User: The target is Immunity protein 53 from Hymenobacter.

Target sequence: MSIYVCGFVEISSLDEADWQTEYAWQSCLDIGSLGLGLGAESEILFGATKHPLEWVPVAQGRGLPAYLGALTARASTEAVEGGTAWGFTWITYEEIAQIDWQAYPHAEVDGRTYGWGLLFRLMHTLDNASKHQRLVVWLESF

Starting binder: SNEEHELAIRIALSALEMAEDYQRTGVPLTEEEVIDVLVEKHGISSDTARDHIAKNRRFIRAVLVN

Co-folded model of the target and the binder:
């Protein structure tokens, strides 16, 4: 049985004052199939680990945003109703961009062609075409 | 499954490479051209490529298609 981080990258063209409105966020990239497992990265981002925390997470336990992109809403509803998901939270790309990954042993994000590094590179290409991004995530076991 | 994750990861890497090429050259792809690339590169059916694109269509349009 393996635990994966599931969810979506969402994008918005609206300033933060309007993020809590219907249609502010659009589902953009499905991350649930990317095989994002638990490790240093998930601990730093969300506090998602099987061990006692070594670091203070940036975005632990924020729950689901009140308004979600359509695909995110469908997937999260299915996950909640299926009873196999937990750890719902979100983090902005601005918050991710402030993380000094070099300060963390075992975090391997630079130049990767898989995992969190690949995801962050995909988000970097998207940052050139969108005003704001966030990850909306939860954990599932398979 | 591991096989499904491995394919999704390879497709995501291809999308990244196409996005980086577009950023360098300014030459966009149509959605059908993206599908054709994925079919040819990964040996998958057109329907499988469309399934992977469907959940990520907004990403594809943002970084590969105009």
């Amino acid at each position: 049985m393996s635990i994966y981080v599931c969810g979506f990258v969402e994008i918005s063209s609206l300033d933060e004052a309007d993020w809590q409105t219907e249609y502010a966020w659009q589902s953009c990239l499905d991350i649930g199939s990317l095989g994002l497992g638990l490790g240093a990265e998930s601990e730093i981002l969300f506090g998602a680990t099987k061990h006692p925390l070594e670091w203070v997470p940036v975005a632990q336990g924020r729950g689901l945003p009140a308004y979600l992109g359509a695909l995110t809403a469908r997937a999260s509803t299915e996950a909640v109703e299926g009873g196999t998901a937990w750890g719902f939270t979100w983090i902005t790309y601005e918050e991710i961009a402030q993380i000094d990954w070099q300060a963390y042993p075992h975090a391997e994000v630079d130049g990767r062609t898989y995992g969190w590094g690949l995801l962050f590179r995909l988000m970097h290409t998207l940052d050139n075409a969108s005003k704001h991004q966030r990850l909306v995530v939860w954990l599932e076991s398979f | 499954s591991n096989e499904e994750h491995e394919l999704a990861i390879r497709i995501a890497l291809s999308a990244l490479e196409m996005a980086e090429d577009y950023q360098r050259t300014g030459v966009p792809l149509t959605e059908e051209e993206v599908i054709d690339v994925l079919v040819e590169k990964h040996g998958i059916s057109s329907d499988t490529a469309r399934d992977h694109i469907a959940k990520n269509r907004r990403f594809i349009r943002a970084v590969l298609v105009n």

The structures and binding effects are all predictions, so they may be mistaken.

The first step is E20Q in the binder. What happens?

Model: E20, on helix 1, forms a salt bridge with the target's R121. The substitution is predicted to be very harmful, and the variant has no reliable placement on the target. Glutamine is about the same size but uncharged, which suggests that the negative charge matters opposite this arginine. The starting design remains the parent.

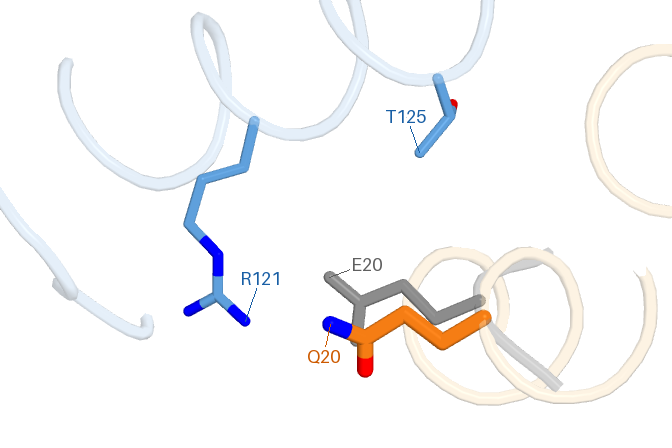
E20Q is overlaid on the parent's pose near target R121 and T125, with the old side chain gray, the new one orange and target residues blue. Throughout, dashed lines are the polar contacts of just the one model drawn; the text goes by what most predictions agree on, which may be fewer bonds.

User: What about N56Q?

Model: From helix 3, N56 rests against target L29 and hydrogen-bonds to the backbone of target D30. Lengthening it is predicted to be very harmful. No dependable complex emerges. Glutamine keeps the amide, but its extra methylene may carry that group past its backbone partner.

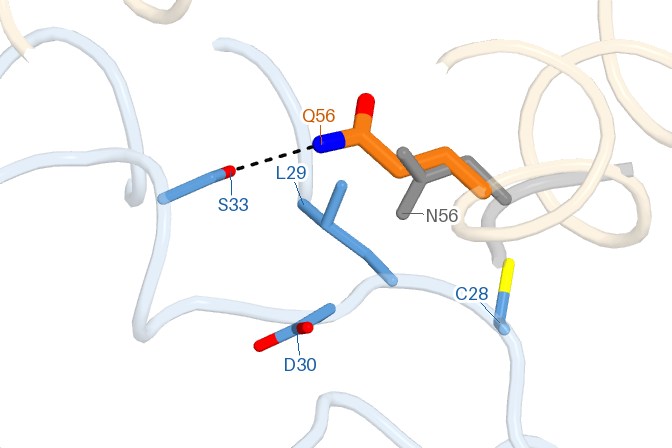
N56Q is shown with target C28, L29, D30 and S33.

User: How does I9Y fare?

Model: I9, on helix 1, lies against the target's L34 and Y114. Tyrosine here is predicted to be highly harmful. It still touches both, but binder H5, A8 and L13 lose their respective contacts with target Y4, S33 and T113. The large ring probably nudges the helix away from the surface.

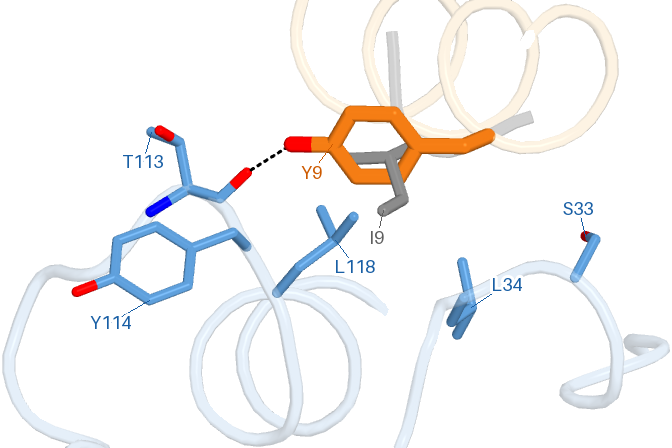
I9Y appears among target S33, L34, T113, Y114 and L118.

User: And I9F at the same position?

Model: This replaces the same isoleucine beside target L34 and Y114, and it too is predicted to be very harmful. The binder's placement becomes uncertain. Since phenylalanine lacks tyrosine's hydroxyl, aromatic bulk is the likely shared problem.

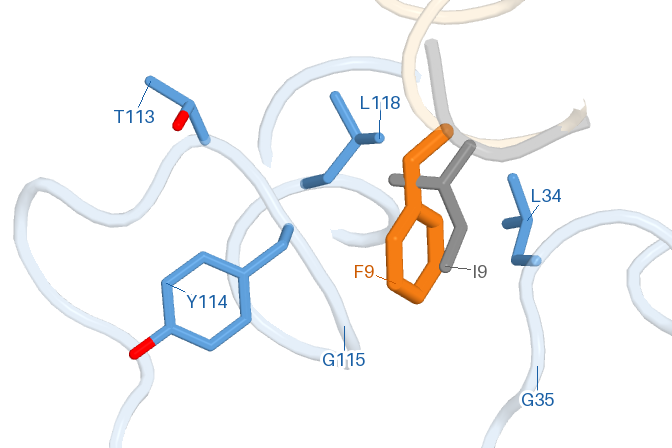
I9F is drawn with target L34, G35, T113, Y114, G115 and L118.

User: What does F59I do?

Model: F59, on helix 3, nestles among the target's C28, L29, L122 and L126, and its backbone hydrogen-bonds to that of C28. A strongly harmful effect is predicted, with no trustworthy bound arrangement. Isoleucine is hydrophobic too, but its shorter, branched shape probably cannot fill the space as the ring does.

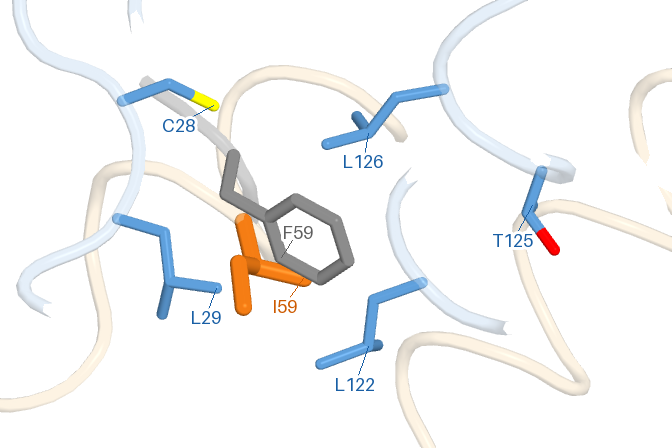
F59I is shown with target C28, L29, L122, T125 and L126.

User: The next step is Q23N. How does it compare with the parent?

Model: Q23, on helix 1, touches target T125 and hydrogen-bonds to its backbone. Shortening it is predicted to be very harmful. The new contacts cannot be read reliably. Reduced reach may contribute, as may asparagine's weaker tendency to form a helix.

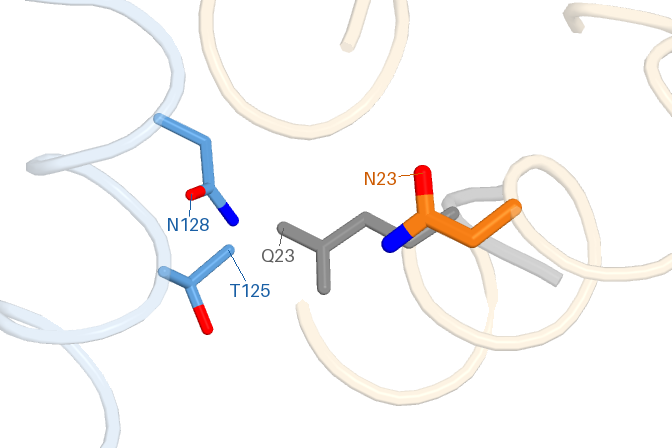
Q23N appears beside target T125 and N128.

User: What about F59A?

Model: The parent's ring contacts target C28, L29, L122 and L126. Replacing it with a methyl group is predicted to be severely harmful, and no convincing complex results. Together with F59I, this suggests that the hydrophobic patch needs a large side chain to cover it.

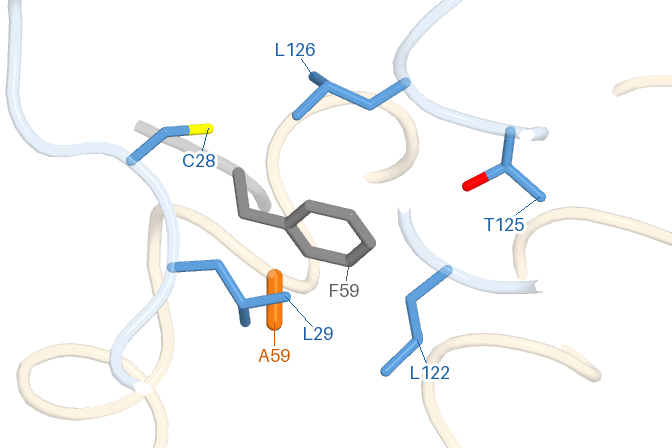
F59A is overlaid on the parent's pose with target C28, L29, L122, T125 and L126.

User: And E20A?

Model: E20 is the salt-bridge partner of target R121. Alanine is predicted to be very harmful here, leaving the binding arrangement unresolved. Alanine suits helices well, so the missing charge is the simplest explanation, as with glutamine.

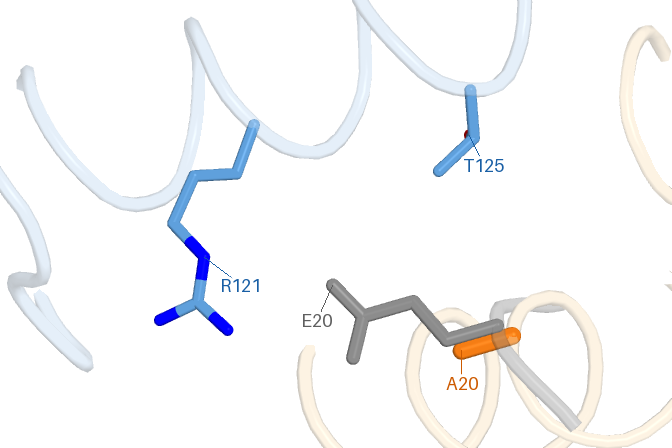
E20A is superimposed on the parent's pose beside target R121 and T125.

User: How does A54S turn out?

Model: A54, on helix 3, only grazes the target's L71. The substitution is predicted to be very harmful, and the binder cannot be placed with any certainty. So slight a contact does not explain this, though serine might make the helix less stable. The parent is still the starting design.

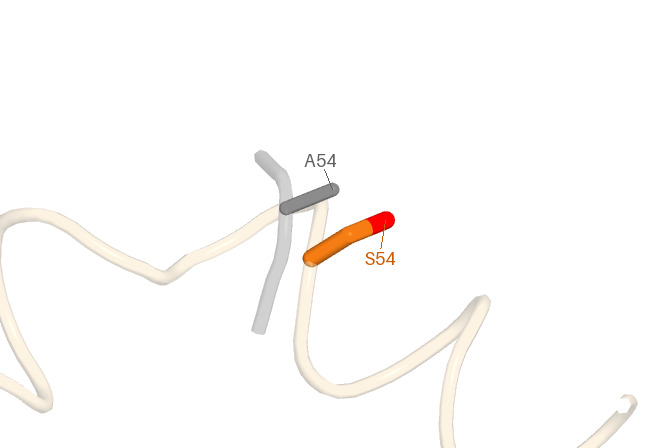
A54S is shown with no target residue near enough to draw.

User: What happens with I9S?

Model: The isoleucine leans on target L34 and Y114. Serine is predicted to be helpful, and this variant becomes the parent. S9 hydrogen-bonds to the backbone of target L34, while binder L13 gains contact with target L118. A small polar side chain seems to let the helix settle where aromatic rings crowd it. Binder Q23 loses its hydrogen bond to target T125, so that bond alone may not explain the Q23N result.

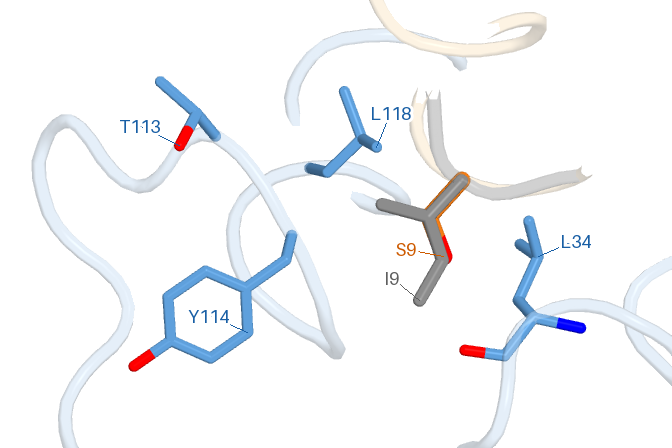
I9S is drawn with target L34, T113, Y114 and L118.

User: What does L13D do to this parent?

Model: L13, on helix 1, now sits against the target's T113 and L118. Aspartate is predicted to be very harmful. The variant has no well-defined position on the target, plausibly because a short, charged side chain is costly to bury against a leucine. L13 stays.

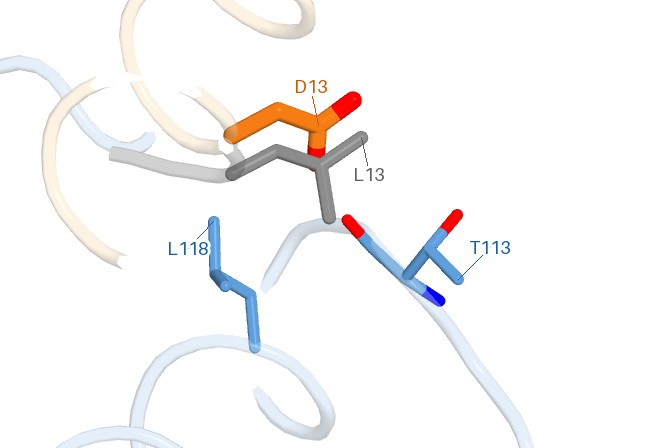
L13D appears with target T113 and L118.

User: And H52F?

Model: H52, on helix 3, makes no consistent contact with the target. This step is predicted to be helpful, so the parent now carries both I9S and H52F. F52 has no lasting target contact either, which leaves the gain unexplained by the interface. Better packing within the binder is one possibility.

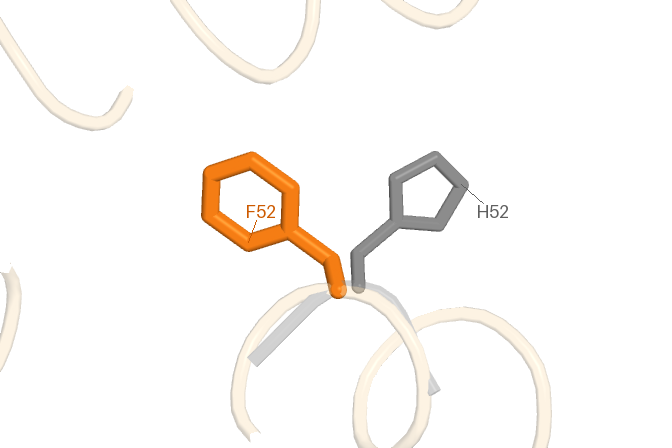
H52F is shown without target residues, as none lies close enough.

User: How does L13D fare with F52 in place?

Model: L13 still touches target T113 and L118. The substitution is predicted to be harmful, though by a smaller margin than before, and is not kept. D13 retains contact with target T113, but both it and binder L16 lose touch with target L118. This supports the idea that L118 needs nonpolar neighbors.

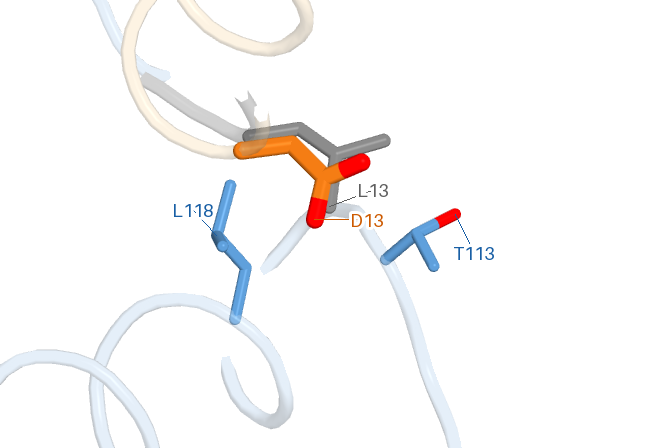
L13D is drawn beside target T113 and L118.

User: What about A12V?

Model: A12, on helix 1, lightly brushes the target's L34, L118 and L122. Valine is predicted to be highly harmful. It makes fuller contact with those leucines, but binder S9 loses its hydrogen bond to target L34, and binder L16 and A19 come away from target L118 and T125, respectively. The added bulk probably acts as a wedge, gaining local contact at the expense of the rest of the helix.

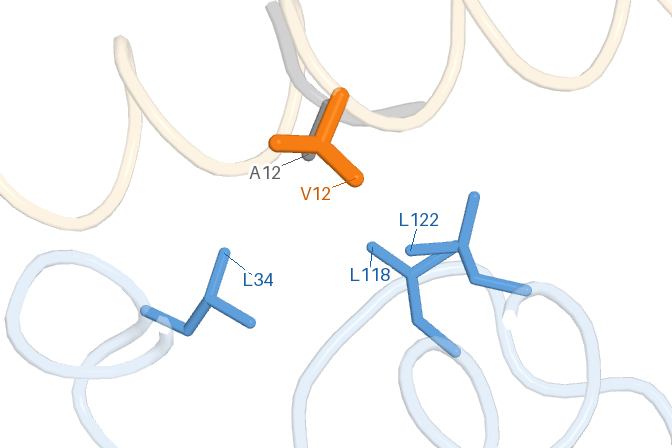
A12V is shown among target L34, L118 and L122.

User: What is the effect of A62S?

Model: A62, on helix 3, just skims target L126 and A129. The change is predicted to be harmless but essentially neutral, so the parent is unchanged. S62 lightly touches those residues and target I11, and binder R58 gains contact with I11. This peripheral spot seems to have room for a hydroxyl without benefiting from it.

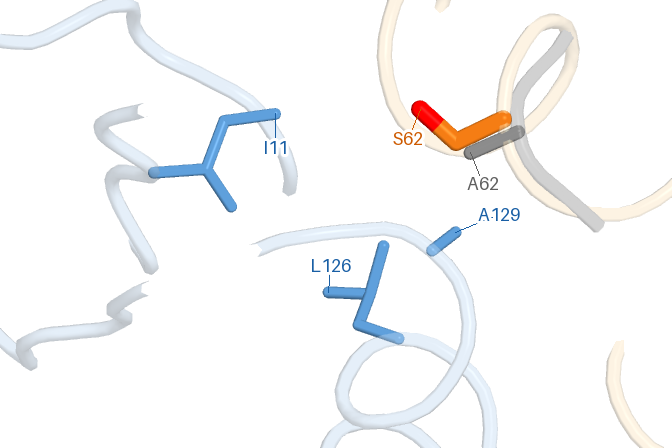
A62S appears with target I11, L126 and A129.

User: And E20Q on the current parent?

Model: E20 still pairs with target R121. Glutamine is predicted to be harmful, though less drastically than in the starting design. Q20 hardly meets the arginine. Binder S9 also loses its hydrogen bond to target L34, and binder L16 and A19 lose their respective contacts with target L118 and T125. The salt bridge therefore seems to help seat the whole helix, and E20 stays.

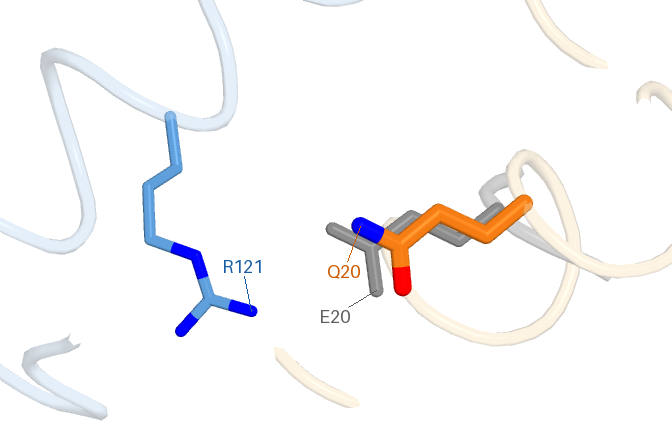
E20Q is shown beside target R121.

User: Which design is best overall, and what does this target want from a binder?

Model: The best carries I9S and H52F. It is predicted to be far better than the start, with a confidently modelled interface.

Its sequence is: SNEEHELASRIALSALEMAEDYQRTGVPLTEEEVIDVLVEKHGISSDTARDFIAKNRRFIRAVLVN

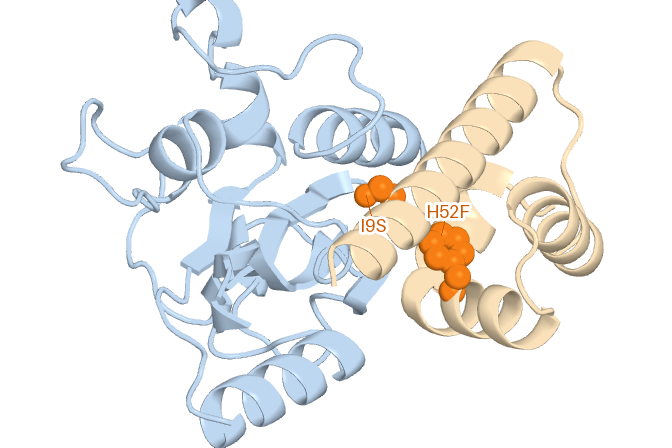
The whole final complex shows the target in pale blue and the binder in pale orange, with the side chains changed by I9S and H52F as orange spheres.

The predictions favor a close hydrophobic fit from helices 1 and 3, supported by well-placed polar groups. On helix 1, binder L13 and L16 cover target L118, L16 also meets target R121 and L122, and binder A19 rests on target T125. Binder H5 and A8 lie against target S33. Of these binder residues, only L13 is tested directly. Position 20 favors a negative charge opposite target R121, position 9 a small hydrogen-bonding side chain near the backbone of target L34, and position 12 the compactness of alanine.

On helix 3, the predictions favor a large aromatic residue at position 59, against target C28, L29, L122 and L126, and asparagine's short amide at 56 for the backbone of target D30. Binder R58 hydrogen-bonds to target Q26 and binder V63 touches target T125 and L126, though neither is varied. Binder F52, A54 and Q23 are preferred over the alternatives seen, for reasons the final contacts leave open.

For predicted binding, avoid aromatic bulk at binder position 9, a larger side chain at 12, a negative charge at 13, a neutral residue at 20, a longer amide at 56 and loss of the ring at 59.